Designing a minibinder against Bacillus Hfq

This site on Hfq, an RNA-binding protein from Bacillus, poses a problem of mixed chemistry. A strand edge offers backbone hydrogen bonds, nonpolar and aromatic side chains lie around it, and a helix rich in basic residues runs nearby. A binder must cover the greasy surface without stranding polar groups. Every structure and outcome here is a computed prediction, and none comes from an assay.

The target sequence: MEETKLKVLQKERNRNRNRNRNTVSLQEKLLQEAMQEKKNVTLILLKGFHIKGTIQGYDLYSILIEAEGKQQLVYKHAISTIRF

The starting 94-residue binder, which is the first running best: SKKPVSDEEFASLFSLGQTIHMFILAYILGGKEVEFVGAEPDFLKLSRSEKISRLRDMIRELKRIISEYEDPAVAFLAEDLEDAEELLRELEAQ

Here is the predicted structure of the unmutated complex.
Amino acid sequence: MEETKLKVLQKERNRNRNRNRNTVSLQEKLLQEAMQEKKNVTLILLKGFHIKGTIQGYDLYSILIEAEGKQQLVYKHAISTIRF
Amino acid sequence: SKKPVSDEEFASLFSLGQTIHMFILAYILGGKEVEFVGAEPDFLKLSRSEKISRLRDMIRELKRIISEYEDPAVAFLAEDLEDAEELLRELEAQ
């Protein structure tokens, strides 16, 4: 369990590092800033649900968000709007 | 020579990469403390032989795409291919 969680975190971290080396989009810059500042953000889903929490990580496809001790891996195609 | 990628083709390629990403994370996280939102990872319900077959099909398709299109447009899929091949090796070793 602990090793598996570490592998996931390392893989997400490596993917972000590789992409950050080449190009930083406005979306990635805002996500990076929100994570560094530990901001509460709101993910507004295409279905209309809201997820509020702090960004724990992100990569090309997804955002890892935490609220009330629970982690949710939210795929970007399901997100309508990110409110920082 | 390799061809450029249209916007419509890019969306399809991105969706394929996302599917592989979901399969990999569903395997790694299988039943753990992370909830998936915006995806239903049914990969875990497949038998081992079905998982292997599904991965082989996806890897074959990724290799075809990477060989067919210009490198910058599909370069993001190289990491997904590497991850899929790693998962396949792990499943075959069981």

All swaps are made in the binder, and each trial is compared with the running best.

1. What happens when valine 37, on the binder's strand, changes to isoleucine? Predicted affinity holds about level, so the swap is not kept. Ile37 preserves the backbone pairing with target Leu73 and Tyr75 and still touches Val74, but loses Ile51 and Gln72 as the binder shifts position. The extra carbon brings no evident advantage.

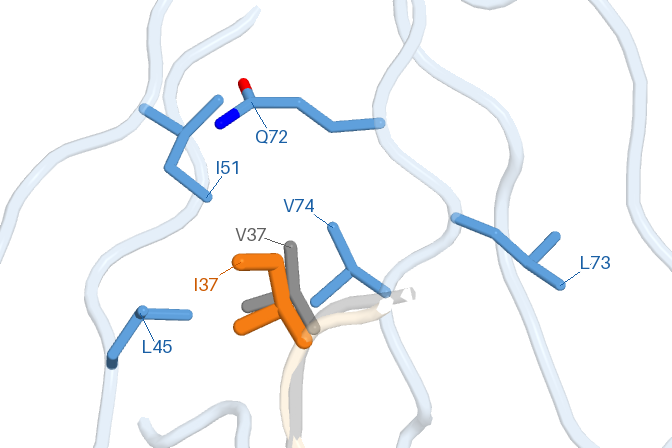
Valine 37 to isoleucine near target Ile51 and Val74, with the old side chain gray, the new one orange and target residues blue. The close-ups each come from a single predicted structure, whose polar contacts are dashed; a bond that most other predictions lack is treated as absent in the text.

2. What if valine 37 to isoleucine comes with aspartate 80 to leucine, in helix 4? The pair is predicted to boost binding and becomes the running best. Asp80 hydrogen-bonded to target Tyr61, whereas Leu80 only grazes it, and binder Phe14 and Gln18 gain backbone hydrogen bonds to that tyrosine. Since Ile37 alone was neutral, Leu80 probably makes the difference, perhaps by freeing Tyr61 to engage helix 1.

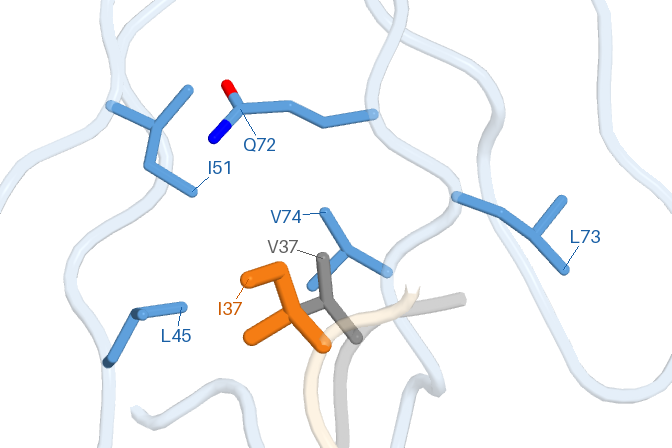
Valine 37 to isoleucine beside target Gln72, Leu73 and Val74.

3. Does aspartate 83 to serine, in helix 4, matter? Computed binding is essentially unchanged, and Asp83 stays. It rested against target Leu9, while serine finds no lasting partner, so that contact seems dispensable.

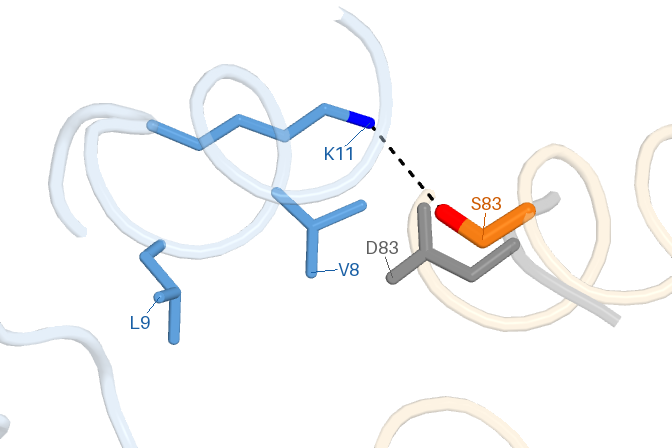
Aspartate 83 to serine near target Val8, Leu9 and Lys11.

4. How does the strand take isoleucine 37 to lysine? Predicted affinity falls sharply, and no reliable bound arrangement emerges. Isoleucine lay against target Val74, near Leu45 and Ile51. Lysine would bring a charge to this nonpolar patch, where shedding its water is probably too costly.

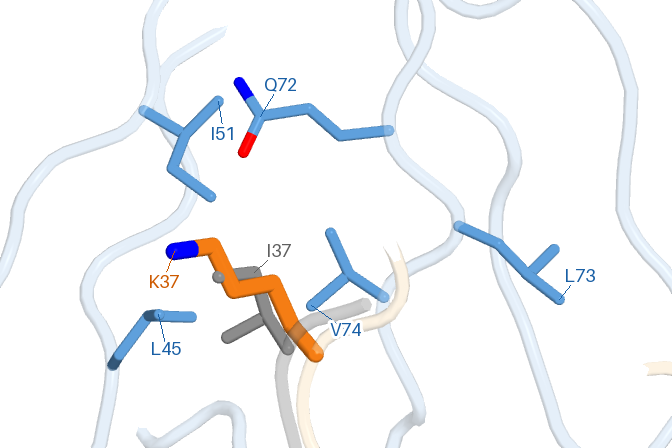
Isoleucine 37 to lysine near target Leu45, Ile51 and Val74.

5. What comes of phenylalanine 36 to leucine, on the strand, with leucine 80 to glutamate? The result is a predicted loss. Leu36 still meets target Leu73, but Glu80 presses against Tyr61, the binder moves, and the backbone hydrogen bonds from binder Phe14 and Gln18 to that tyrosine vanish. This fits an acid at 80 being unhelpful, though Leu36 may share the blame.

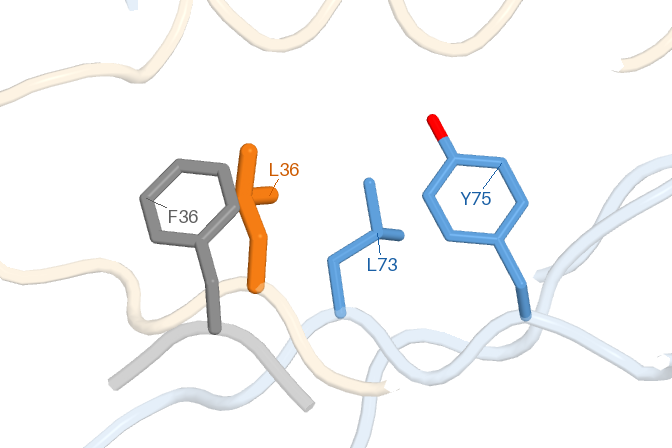
Phenylalanine 36 to leucine beside target Leu73 and Tyr75.

6. What does leucine 25 to methionine do in helix 1? Computed binding goes up, and Met25 joins the running best. Old and new side chains both lie against target Leu73, so the contacts do not explain the gain. Flexible, unbranched methionine may simply fit the space better.

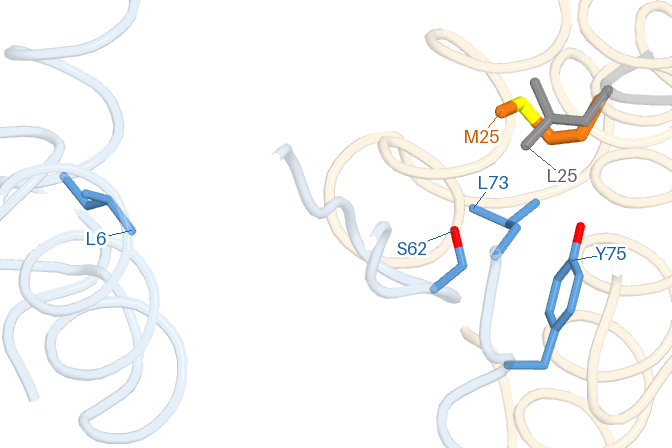
Leucine 25 to methionine among target Leu6, Ser62, Leu73 and Tyr75.

7. How does histidine 21 to phenylalanine, in helix 1, fare with phenylalanine 36 to valine? The predicted loss is large, with no dependable model of the complex. His21 hydrogen-bonded to target Asp59 and Tyr75, which a phenylalanine ring cannot do. Valine also offers target Leu73 less surface, so either swap could be responsible.

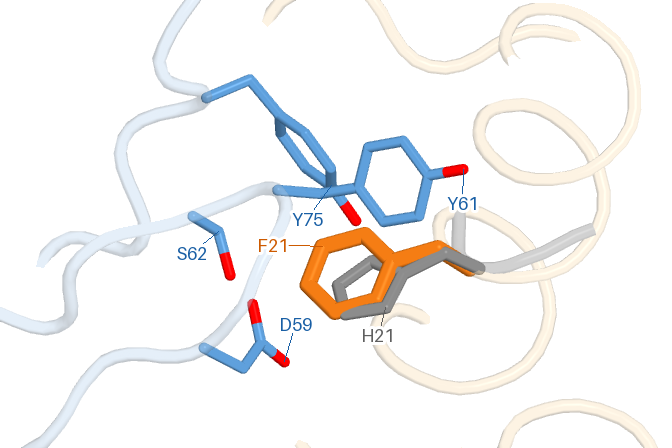
Histidine 21 to phenylalanine near target Asp59, Tyr61 and Tyr75, with the variant laid onto the earlier design's pose.

8. What follows from methionine 22 to serine in helix 1, isoleucine 37 to leucine, and alanine 39 to tyrosine in a loop? Together they are predicted to diminish binding greatly. Leu37 keeps the strand pairing and Tyr39 reaches target Tyr75 and His77, but Ser22 hardly reaches Tyr75, which methionine covered. Losing that cover is a plausible cause, though no swap is isolated.

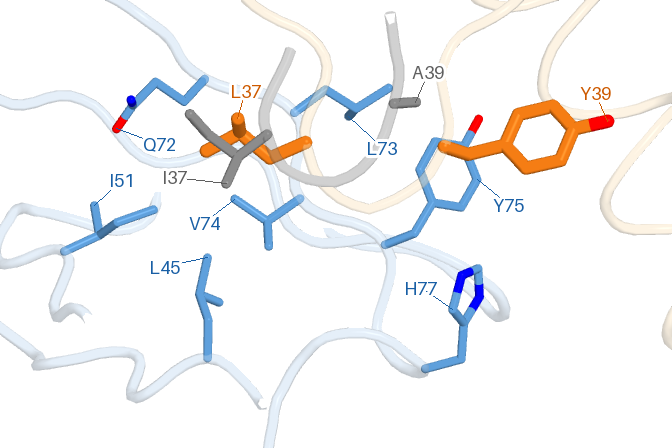
Isoleucine 37 to leucine and alanine 39 to tyrosine along target Val74, Tyr75 and His77.

9. What about phenylalanine 36 to isoleucine, alanine 39 to methionine, and glutamate 86 to valine in helix 4? Predicted affinity rises, and all three enter the running best. Ile36 touches target Tyr75 as well as Leu73, Met39 only brushes Tyr75 where alanine sat against it, and position 86 has no steady partner before or after. Binder Leu29 now meets target Leu73, while binder Glu79 and Asp83 engage target Arg13. Isoleucine's branching suits strands, but the credit cannot be divided.

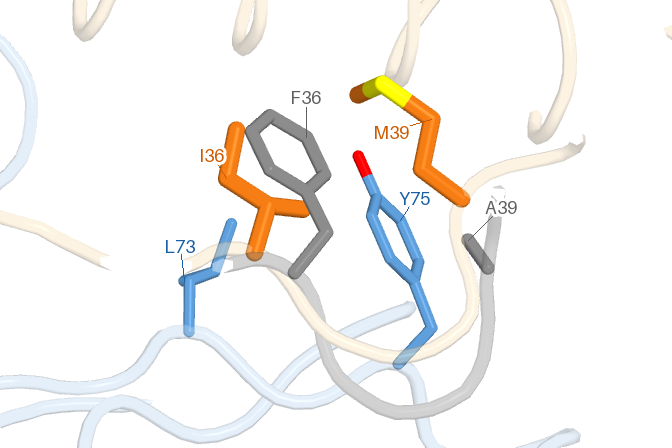
Phenylalanine 36 to isoleucine and alanine 39 to methionine near target Leu73 and Tyr75, with the old binder laid onto the new pose.

10. Where do histidine 21 to tyrosine, methionine 39 to leucine, and phenylalanine 76 to aspartate in helix 4 lead? Computed binding goes down steeply, leaving no trustworthy docking. Tyrosine may be too long to reproduce histidine's bonds to target Asp59 and Tyr75, and aspartate puts a charge where Phe76 covered target Leu60. Either could outweigh the change at the lightly engaged position 39.

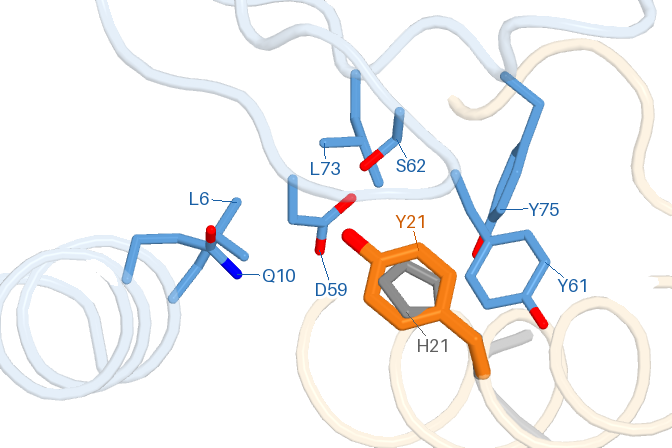
Histidine 21 to tyrosine near target Asp59, Tyr61 and Tyr75, with the variant laid onto the earlier design's pose.

11. What is the effect of methionine 25 to tryptophan? It is predicted to diminish binding. Met25 by now touches target Leu6 and Leu73, while tryptophan retains only Leu73. The space apparently suits a pliable chain better than a broad, rigid ring.

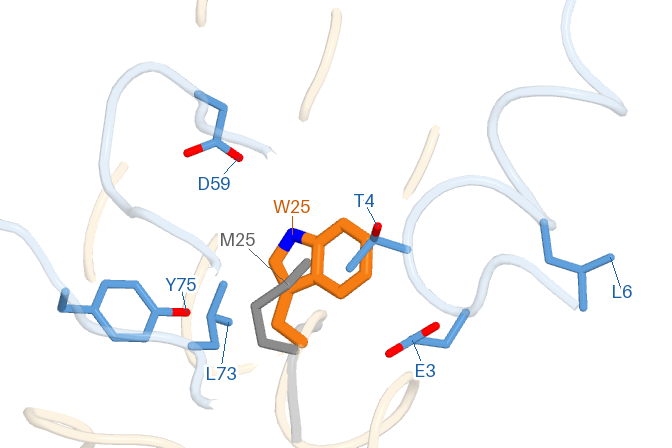
Methionine 25 to tryptophan near target Leu6, Leu73 and Tyr75.

12. How does isoleucine 28 to glutamate, in helix 1, combine with glutamate 79 to aspartate, in helix 4? Predicted affinity scarcely moves, and neither is kept. Position 28 only skims the target either way. Asp79 lacks glutamate's salt bridge to target Arg17, and binder Asp83 trades target Arg13 for Lys11, suggesting that these charge pairings are interchangeable.

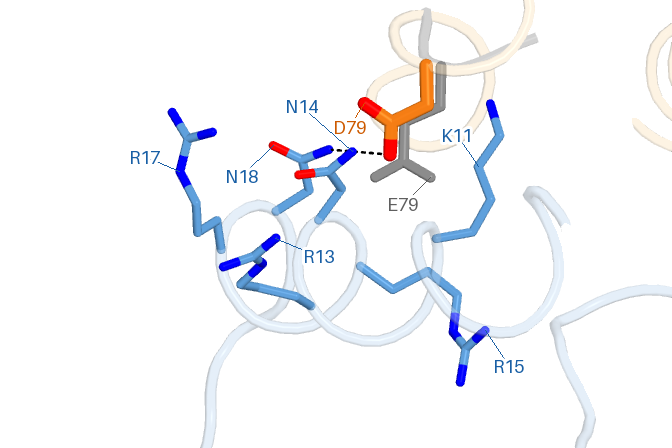
Glutamate 79 to aspartate near target Lys11, Arg13, Arg15 and Arg17.

13. Does alanine 73 to aspartate, in the binder's helix 4, change anything? Computed binding stays about the same, so alanine remains. Neither side chain holds a target contact, and a charge without a partner presumably adds little.

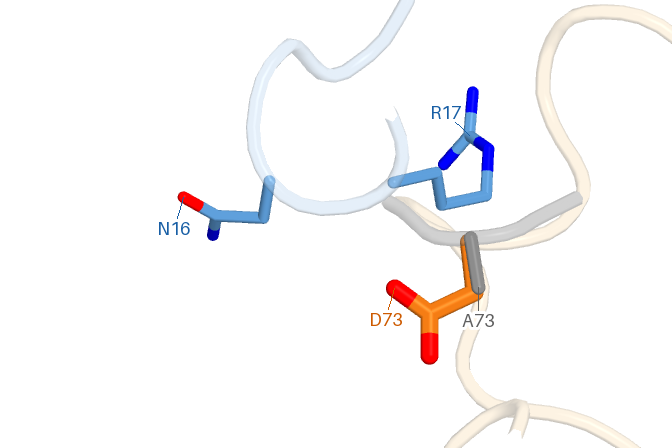
Alanine 73 to aspartate near target Asn16 and Arg17, with the old binder laid onto the new pose.

14. What results from isoleucine 37 to alanine, glutamate 79 to aspartate, and aspartate 83 to glutamate? Predicted affinity falls. Ala37 keeps the backbone pairing but loses target Gln72, as does the hydrogen bond from binder Glu35. Glu83 still pairs with target Arg13, while Asp79 gives up Arg17. Asp79 was tolerated in trial 12, making the small alanine the likelier, though unproven, cause.

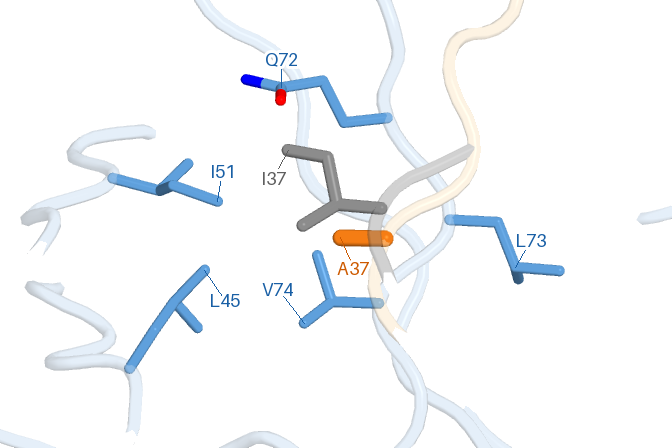
Isoleucine 37 to alanine near target Ile51, Gln72 and Val74.

15. How do glutamine 18 to histidine, in helix 1, and lysine 32 to arginine, in a loop, perform? They bring a predicted loss. His18 preserves glutamine's bonds to target Tyr61 and His77 and adds contact with Tyr75, while position 32 stays marginal. Elsewhere, binder Leu29 leaves target Leu73 and helix 4 releases target Arg13, which may matter more than the local contacts.

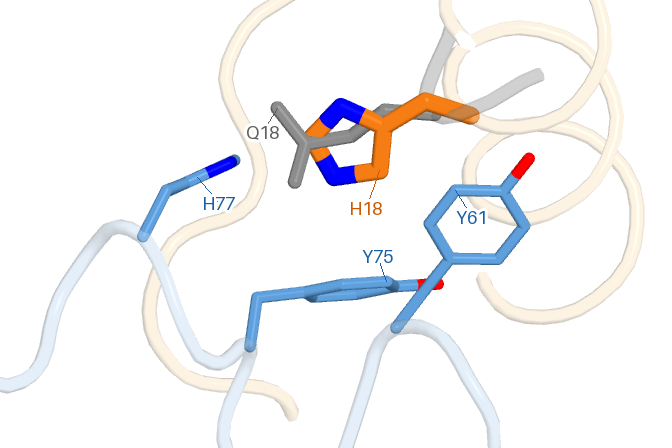
Glutamine 18 to histidine among target Tyr61, Tyr75 and His77.

16. What happens with isoleucine 28 to phenylalanine plus glutamate 79 to histidine? Computed binding goes down. Neither new ring settles against the target, the binder repositions, and the salt bridges to target Arg13 and Arg17 disappear. Unlike trial 12, no replacement pairing appears, so keeping an acid at 79 may help.

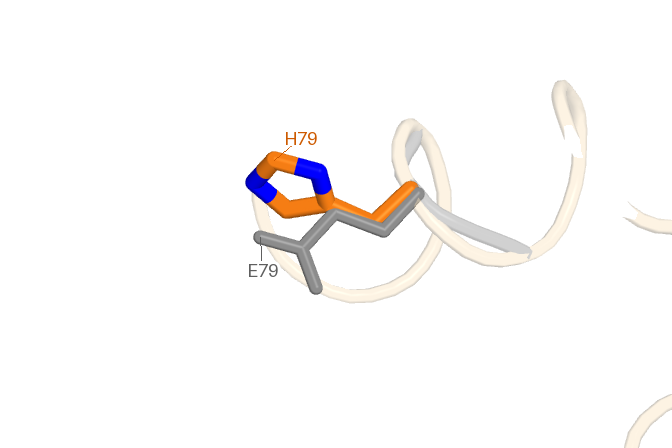
Glutamate 79 to histidine, with the old binder laid onto the new pose and no target residue close enough to draw.

17. What do glycine 17 to arginine, in helix 1, and glutamate 35 to leucine, on the strand, produce? Predicted affinity falls a long way, and the binder finds no convincing placement. Gly17 sat close to target Tyr61, where arginine may not fit. Leu35 cannot make glutamate's side-chain hydrogen bond to target Gln72. The two effects cannot be separated.

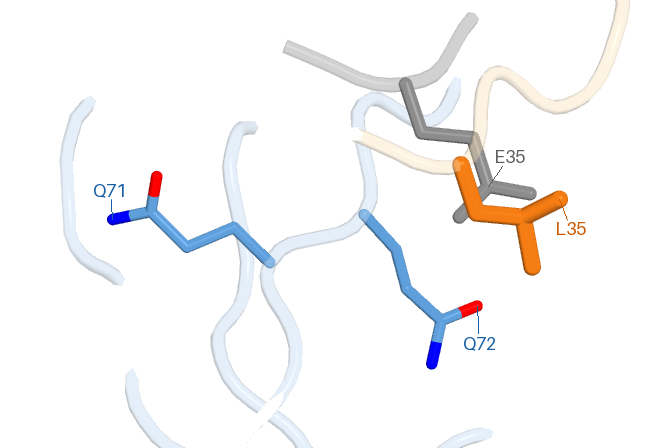
Glutamate 35 to leucine beside target Gln71 and Gln72.

18. How does leucine 13 to tryptophan, in helix 1, go with isoleucine 37 to methionine? The pair is predicted to diminish binding. Position 13 has no steady target contact in either form. Met37 keeps the pairing and target Val74 but loses Gln72, and helix 4 lets go of target Arg13. Unbranched methionine may support the strand less well.

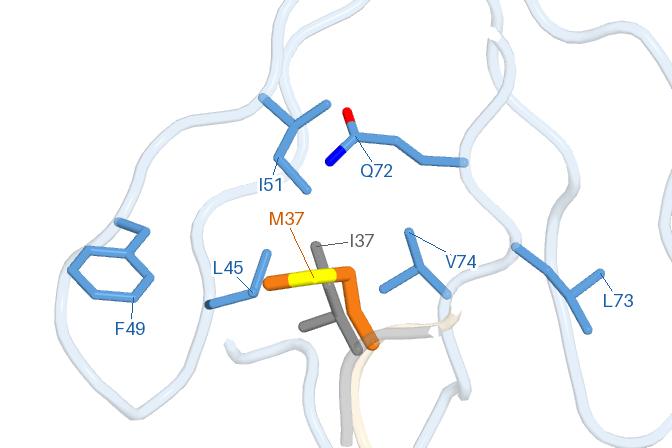
Isoleucine 37 to methionine near target Phe49, Ile51, Gln72 and Val74.

19. What comes of isoleucine 37 to tryptophan with phenylalanine 76 to glycine? The outcome is a predicted loss. Trp37 reaches further, to target Leu45, Phe49 and Ile51, and hydrogen-bonds to Gln72. However, Gly76 abandons target Leu60 and may loosen helix 4, while the binder shifts and loses target Arg13. Any benefit of tryptophan could be masked.

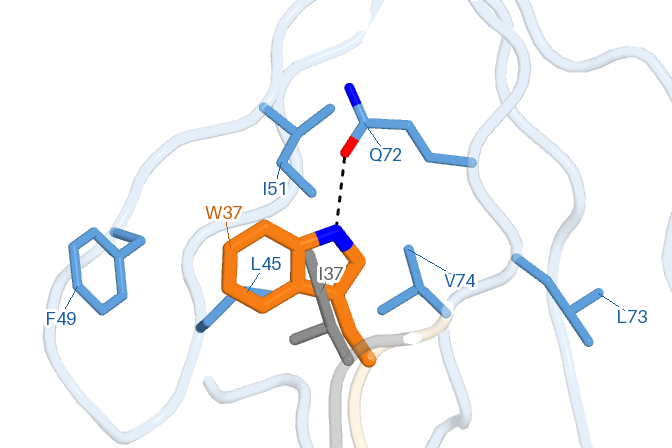
Isoleucine 37 to tryptophan among target Leu45, Phe49, Ile51 and Val74.

The best design overall is that of trial 9, a large predicted gain over the start with a confidently modelled interface. It carries Met25, Ile36, Ile37, Met39, Leu80 and Val86.

Its sequence: SKKPVSDEEFASLFSLGQTIHMFIMAYILGGKEVEIIGMEPDFLKLSRSEKISRLRDMIRELKRIISEYEDPAVAFLAELLEDAEVLLRELEAQ

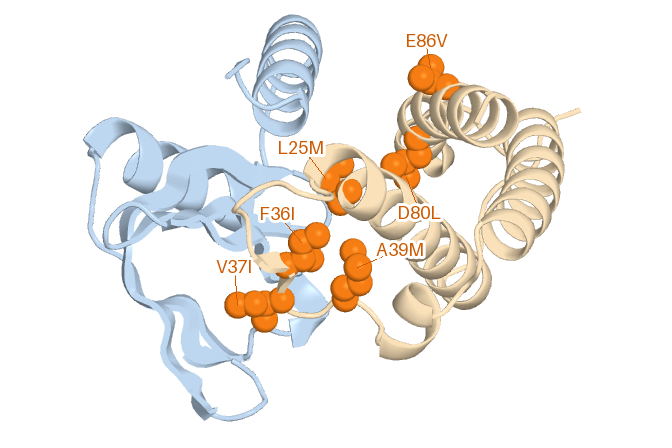
The whole final complex, with the target pale blue, the binder pale orange and side chains that differ from the start as orange spheres.

The predictions favor a binder strand that pairs with target Gln71, Leu73 and Tyr75. Along it they favor Glu35 bonding to target Gln72, isoleucine at 36 against Leu73 and Tyr75, and valine or isoleucine at 37 over Val74. In helix 1, the favored pattern has Phe14 on target Leu60 and Tyr61, Gln18 bonding to Tyr61 and His77, His21 bonding to Asp59 and Tyr75, Met22 covering Tyr75, and flexible Met25 between Leu6 and Leu73. In helix 4, it has Phe76 on target Leu60, leucine rather than an acid at 80, and acids facing the target's basic helix, where exact partners seem to matter little.

The clearest things to avoid, by prediction, are lysine at binder position 37 and tryptophan at 25. Replacing binder His21 with a larger ring, shrinking Met22 or Phe76, enlarging Gly17 and making Glu35 nonpolar also look unfavorable, though each was tried only alongside other swaps.